# Side-chain changes in a minibinder for a cytokinin phosphoribohydrolase

The target is cytokinin riboside 5'-monophosphate phosphoribohydrolase from Oscillospiraceae, and the binder is a 70-residue minibinder. Every structure and outcome described here is a computed prediction, and none comes from a laboratory measurement.

Target sequence: MPKKYYACVYGGASTKLDDIYIKEVEKLGKLIADNNFSLVYGAGASGCMGAVARGVENNGGYVMGISPHFIESFEPIFPCDNTVMVDTMAERKTLMEKHADIFIIAPGGIGTMDEFFQVLTLKYLNRLSIPIVILNIEGFYDSLIALIDNLVKNKAVIPEITSYYDVVESVDDELLLGYFKKIKG

Starting binder sequence: SSPEDEAEDRAAILFNLKKIKMVIGYAQRAVKNYKESGGLVTPEILKMKLTTYAELIVRRAQHIKDTLAK

Computed backbone of the complex, before any changes:
Amino acid sequence: MPKKYYACVYGGASTKLDDIYIKEVEKLGKLIADNNFSLVYGAGASGCMGAVARGVENNGGYVMGISPHFIESFEPIFPCDNTVMVDTMAERKTLMEKHADIFIIAPGGIGTMDEFFQVLTLKYLNRLSIPIVILNIEGFYDSLIALIDNLVKNKAVIPEITSYYDVVESVDDELLLGYFKKIKG
Amino acid sequence: SSPEDEAEDRAAILFNLKKIKMVIGYAQRAVKNYKESGGLVTPEILKMKLTTYAELIVRRAQHIKDTLAK
Repeated sequence: MPKKYYACVYGGASTKLDDIYIKEVEKLGKLIADNNFSLVYGAGASGCMGAVARGVENNGGYVMGISPHFIESFEPIFPCDNTVMVDTMAERKTLMEKHADIFIIAPGGIGTMDEFFQVLTLKYLNRLSIPIVILNIEGFYDSLIALIDNLVKNKAVIPEITSYYDVVESVDDELLLGYFKKIKG
Repeated sequence: SSPEDEAEDRAAILFNLKKIKMVIGYAQRAVKNYKESGGLVTPEILKMKLTTYAELIVRRAQHIKDTLAK
């Protein structure tokens, strides 16, 4: 049965990522399960997506996957506890956002960046108040952080944009652990 | 072992069998989609998907073995 609260994890499907990323994201799944959160994510069985789903399931947690029909032909699907199929990427993002009590950005590619910038934009526009945490394993997202800092430097965005997300280096970071405790209340 | 422990073990075995059944269905659909894709799904994509599905089945079979070995 699903838990009351959901961690929404965005992450990539690449099977070519260094094992250090995969292992840390699997530990993220364990953290989610141990804190009695359900997982909502993109339903993938590969890469960081597969890692977080395994971590949750292996530790007795609940896995909800949301996937567009057209992706199934190209990526393997994880046997989630609940799999919701949608027709478009926009529907996928909306439904994931609807369930989320925290967003966690695991290593990923262009699709993960699309998801991150959408929820960041929604927070900036006061359409969401949900925490966003970037899991910056081994500096994976150093360039993303620098990109946003440069947007602030050039006055393309307000300085407060960086207050709408947090950056942690590992699953063990007290900030991330604190969010799980705070959200449950 | 208690009746509660035996019920938990039985539930864990059935859970893993259910997941294996799901993955078998995914693998069968992957082969069907490959054949019907007109080349859009490459042999490399199919191999990657079937390898992933095989690994998922192995992990669940191992969980069943571990449960029975208690």

The site centres on target residues E72 to D81, which run from a short helical segment into a loop. This stretch mixes acidic side chains with the nonpolar F74, P76, I77, F78 and P79. Nearby lie the target's A45 and a helix bearing R54 and E57. The binder faces this surface with two helices and their connecting loop. Each trial alters the working design, meaning the best design so far, and is compared with it.

## 1. Position 41

The first change is V to I at position 41, in the binder's loop, where valine rests against target S73. In silico, the variant performs about as well as the working design and is not adopted. Isoleucine touches the same serine, so its extra carbon finds no new partner. Elsewhere, binder R29 stops packing against target E72.

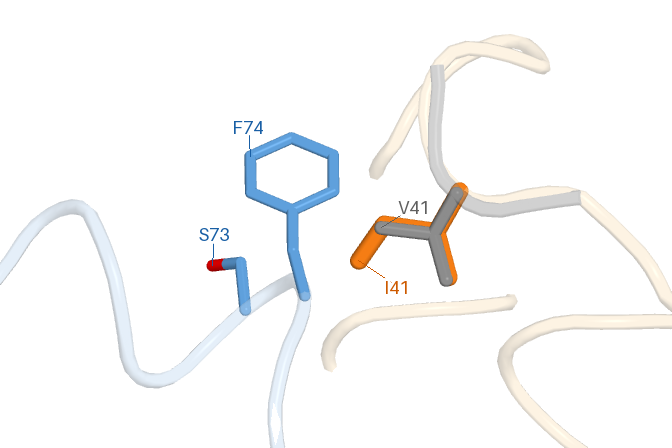
V to I at position 41 beside target S73 and F74, with the old side chain in gray, the new one in orange and target residues in blue. In every panel, a dashed line is a polar contact in that particular model; the description keeps to bonds found in a majority of the models.

## 2. Positions 52 and 59

This trial pairs T to V at position 52 with R to Y at position 59, both in the second helix. T52 packs against target A45 and P76, while R59 lies against the similarly charged target R54.

The pair makes no appreciable difference in silico and is set aside. V52 keeps the contacts of the similarly shaped threonine, and Y59 instead packs against and hydrogen-bonds to target N58. The changes may each be neutral or may offset one another.

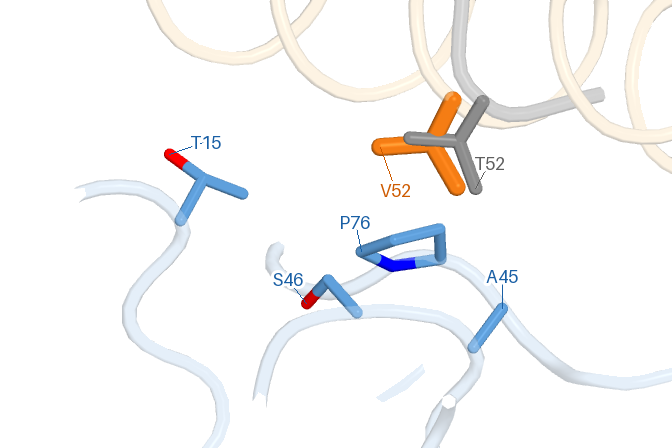
T to V at position 52, with target T15, A45, S46 and P76.

## 3. Position 23

In the first helix, V23 sits against target P79. With the change V to M at position 23, the design underperforms in silico, so valine stays.

Methionine still touches P79, and binder R60 gains packing against target E57, but binder K19 loses its hydrogen bond to the backbone of target C80. The longer side chain may disturb the fit around the proline.

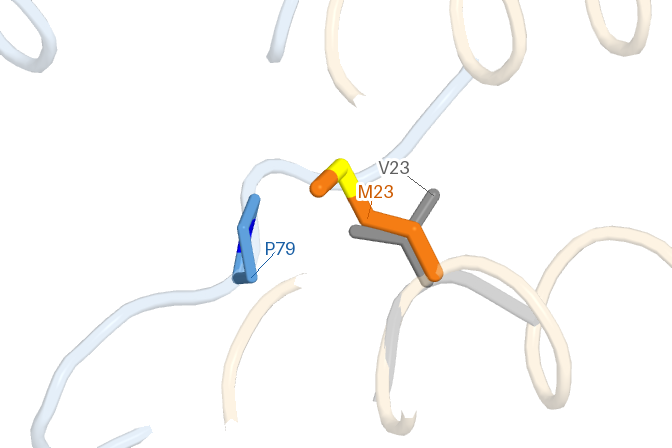
V to M at position 23, with target P79.

## 4. Position 53

The change is Y to G at position 53, in the second helix, where tyrosine packs against target P76 and hydrogen-bonds to the backbone of I77. The variant underperforms by a wide margin in silico and is discarded.

No reliable binding arrangement is predicted, so its contacts cannot be described. Glycine removes both the ring and the hydroxyl, and it also tends to destabilise helices. Any of these effects could contribute.

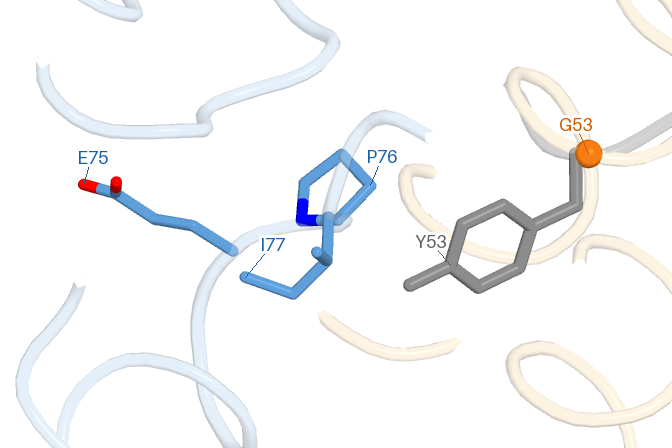
Y to G at position 53, with the variant laid onto the earlier design's pose beside target E75, P76 and I77.

## 5. Position 41

The loop valine that touches target S73 is now changed from V to L at position 41. Computed performance is essentially level, and valine is retained. Leucine reaches target F74 as well as S73, but the added contact brings no evident benefit. This position appears tolerant of different aliphatic shapes.

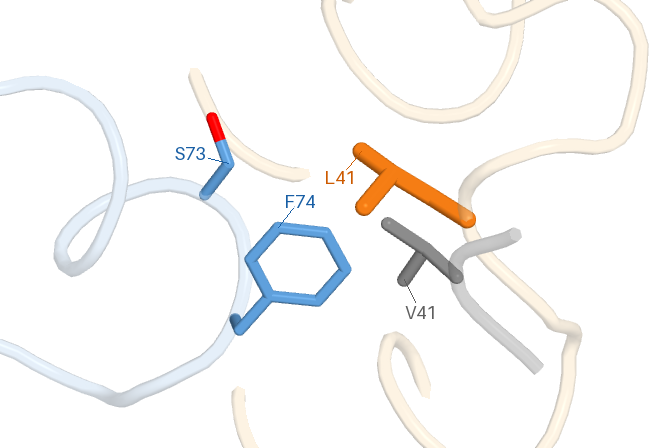
V to L at position 41, with target S73 and F74.

## 6. Positions 19 and 59

Here K to Y at position 19 accompanies R to V at position 59. K19, in the first helix, forms salt bridges with target E57 and D81, hydrogen-bonds to the backbone of P79 and C80, and packs against P79. R59 lies beside target R54.

Together the changes underperform in silico, and neither is kept. Y19 only packs against E57 and P79, while V59 has no persistent partner on the target. Losing the lysine's polar interactions is a plausible cause, although this trial cannot separate the two changes.

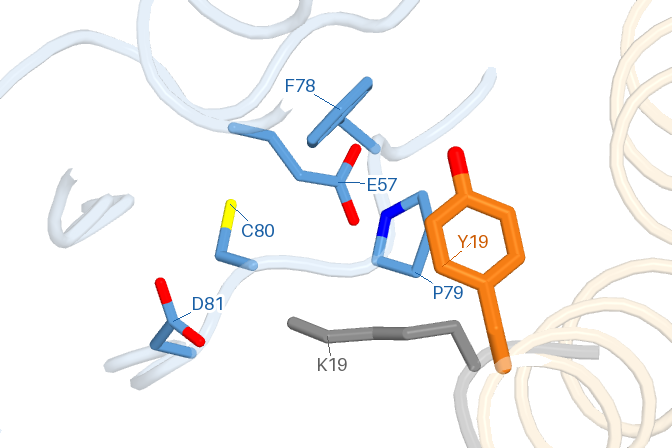
K to Y at position 19, with target E57, F78, P79, C80 and D81.

## 7. Position 59

The arginine next to target R54 is changed on its own, from R to A at position 59. This variant outperforms the working design in silico and takes its place.

Alanine makes no lasting contact with the target. It probably helps by removing repulsion between positive charges while suiting the helix well. Tyrosine and valine also removed the charge, without an overall gain, but each came with another change that could have masked a benefit.

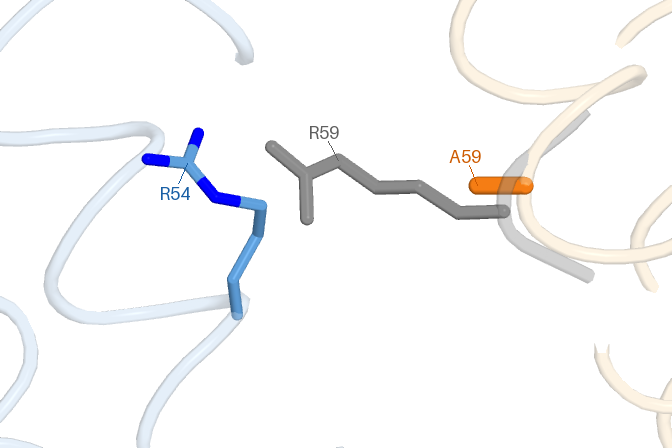
R to A at position 59, with target R54.

## 8. Position 49

The next change is K to I at position 49, in the second helix. The lysine hydrogen-bonds to the backbone of target E72 and S73 and packs against S73, E75 and P76. In silico, isoleucine outperforms it and is carried forward.

I49 gives up those hydrogen bonds and packs against F74, E75 and P76. Elsewhere, binder N33 gains a hydrogen bond to target S73, V41 reaches target F74, and Y53 adds packing against target I77. A branched nonpolar side chain may fit between the phenylalanine and proline better than a charged one, letting its neighbours settle closer.

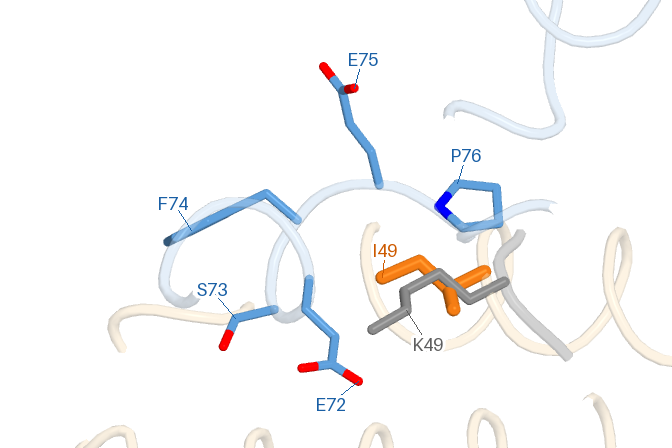
K to I at position 49, with target E72, S73, F74, E75 and P76.

## 9. Positions 60 and 63

Further along the second helix, R to Y at position 60 is combined with H to K at position 63. R60 forms a salt bridge with target E57, whereas H63 has no consistent target contact. The combination outperforms in silico, and both changes enter the working design.

Y60 hydrogen-bonds to E57 and packs against E57 and P79, while K63 hydrogen-bonds to target N58. Binder K19 recovers a salt bridge with E57 but loses its bond to the C80 backbone, and binder L56 again packs against target F78. Broader coverage of the site may explain the gain, which cannot be assigned to either change alone.

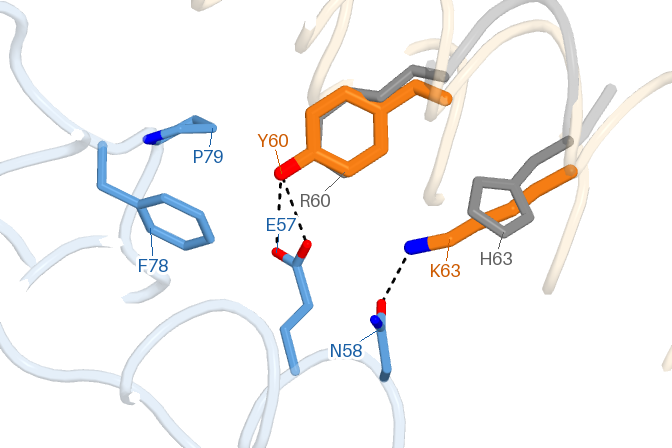
R to Y at position 60 and H to K at position 63, with target E57, N58, F78 and P79.

## 10. Positions 26 and 41

This trial makes Y to S at position 26 and V to K at position 41. Y26, in the first helix, lies against target I77 and P79, and V41 now touches S73 and F74.

The resulting design underperforms in silico and is dropped. S26 only grazes target E72, while K41 keeps the valine's partners. The cost could come from serine's lost hold on the target loop, from a charge placed beside F74, or from both.

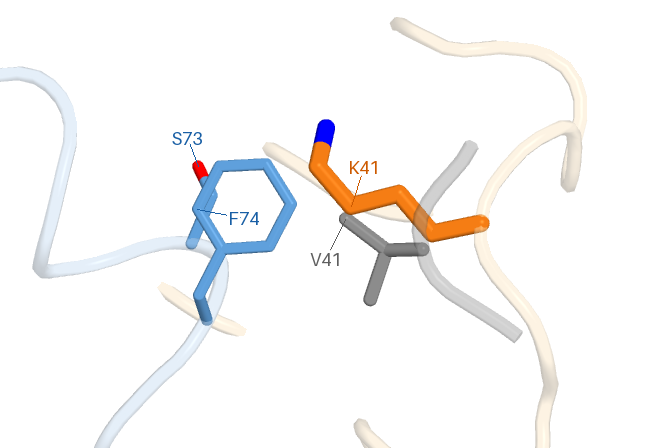
V to K at position 41, with target S73 and F74.

## 11. Position 26

The tyrosine covering target I77 and P79 is changed alone, from Y to Q at position 26. The two designs are about even in silico, and tyrosine remains. Glutamine replaces the ring's packing with a hydrogen bond to the I77 backbone. An aromatic group therefore seems dispensable if the replacement can still reach the loop.

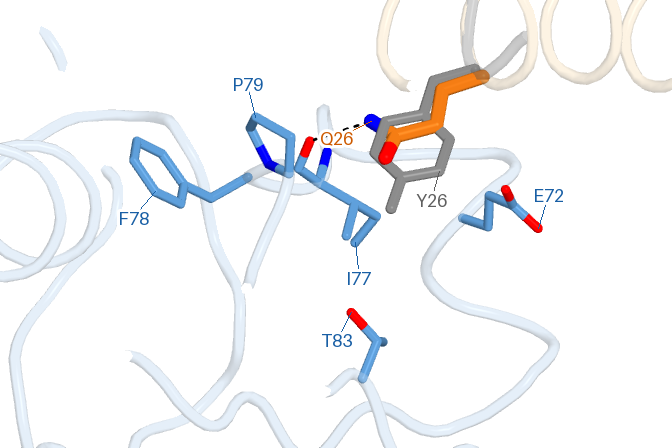
Y to Q at position 26, with target E72, I77, F78, P79 and T83.

## 12. Position 19

The change K to Y at position 19 is now made by itself. In the working design, the lysine pairs with target E57 and D81, packs against P79 and hydrogen-bonds to its backbone. Tyrosine underperforms in silico and is not taken up.

Y19 packs against E57 and P79 and hydrogen-bonds to D81, but the salt bridges are gone, and binder F15 loses contact with E57. Together with trial 6, this suggests that a neutral ring is a poor substitute for positive charge between these acidic residues.

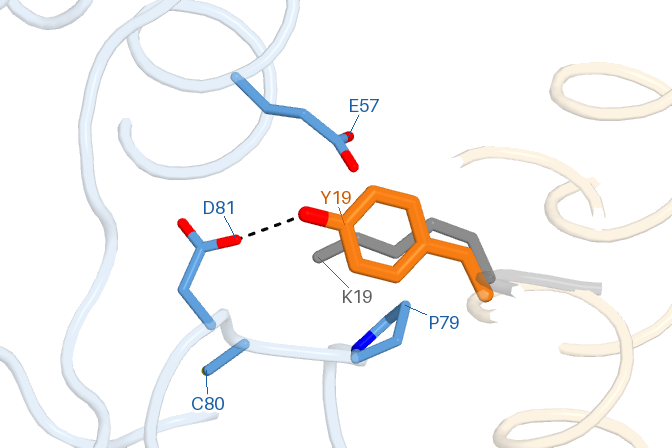
K to Y at position 19, with target E57, P79, C80 and D81.

## 13. Position 15

F15, in the first helix, rests against target E57. Changing F to W at position 15 leaves computed performance much the same, so phenylalanine is kept. Tryptophan packs against the same glutamate, and its larger ring finds no additional partner.

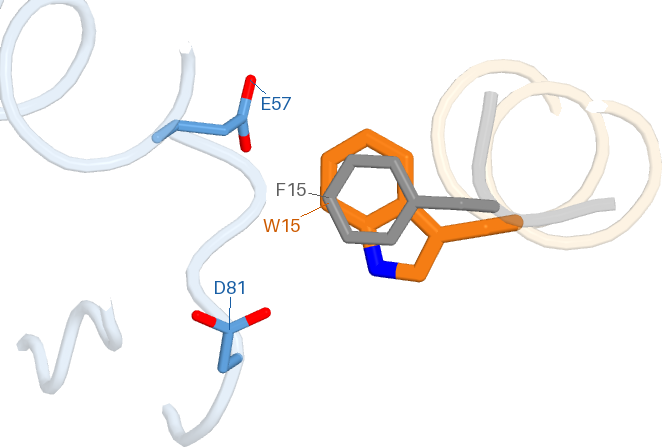
F to W at position 15, with target E57 and D81.

## 14. Position 29

The change R to Q at position 29 concerns a first-helix arginine that forms a salt bridge with target E72. The variant roughly matches the working design in silico without replacing it. Q29 makes no stable target contact, while binder N33 gains packing against target S73. The salt bridge may contribute little, as is common for ion pairs exposed to water.

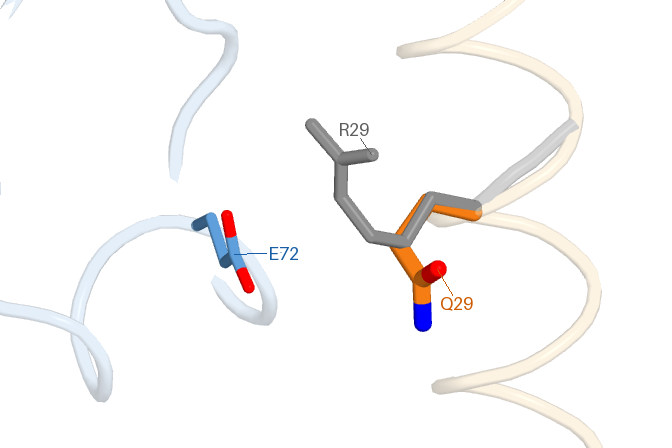
R to Q at position 29, with target E72.

## 15. Positions 29 and 47

Here R to N at position 29 is joined by K to A at position 47. R29 pairs with target E72, and K47, in the second helix, has no regular target contact.

There is little to choose between the designs in silico, and neither change is adopted. N29 merely brushes E72, A47 likewise has no steady partner, and N33 again packs against S73. This supports the inference that the E72 salt bridge is dispensable.

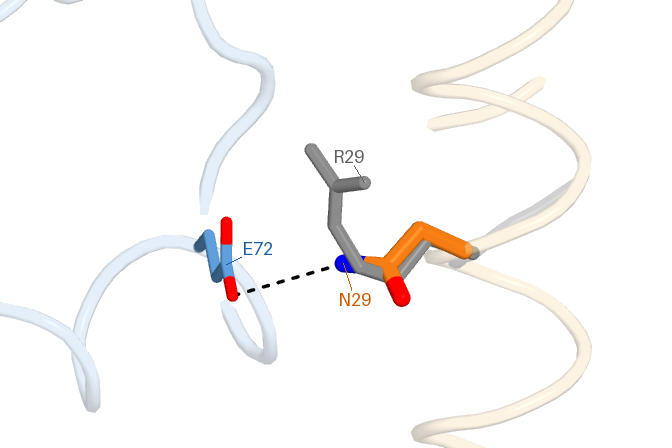
R to N at position 29, with target E72.

## What the target asks of a binder

The best design is the one from trial 9. It carries K to I at position 49, R to A at position 59, R to Y at position 60 and H to K at position 63. It far outperforms the starting design in silico, and its interface is predicted with confidence.

Final binder sequence: SSPEDEAEDRAAILFNLKKIKMVIGYAQRAVKNYKESGGLVTPEILKMILTTYAELIVAYAQKIKDTLAK

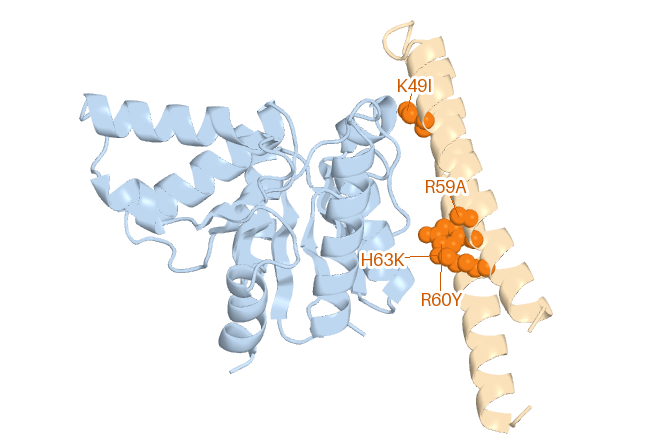
The whole final complex, with the target in pale blue, the binder in pale orange and side chains that differ from the start as orange spheres.

The predictions favor nonpolar packing along target F74 to P79, with polar partners for the loop backbone and nearby acidic residues. On the binder, they favor Y53 against P76 and I77, a branched nonpolar I49 beside F74 and P76, a compact V23 on P79, and a positive K19 between E57 and D81. They also favor a small, neutral residue at position 59, and Y60 with K63 as a pair facing E57 and N58. Binder M22, I45, M48 and L56 add packing, but their importance is untested.

Binder positions 15, 26, 29 and 41 tolerate some substitutions without a predicted gain. The predictions argue against glycine at position 53, methionine at 23, tyrosine at 19, serine at 26 combined with lysine at 41, and arginine at 59 facing the target's R54.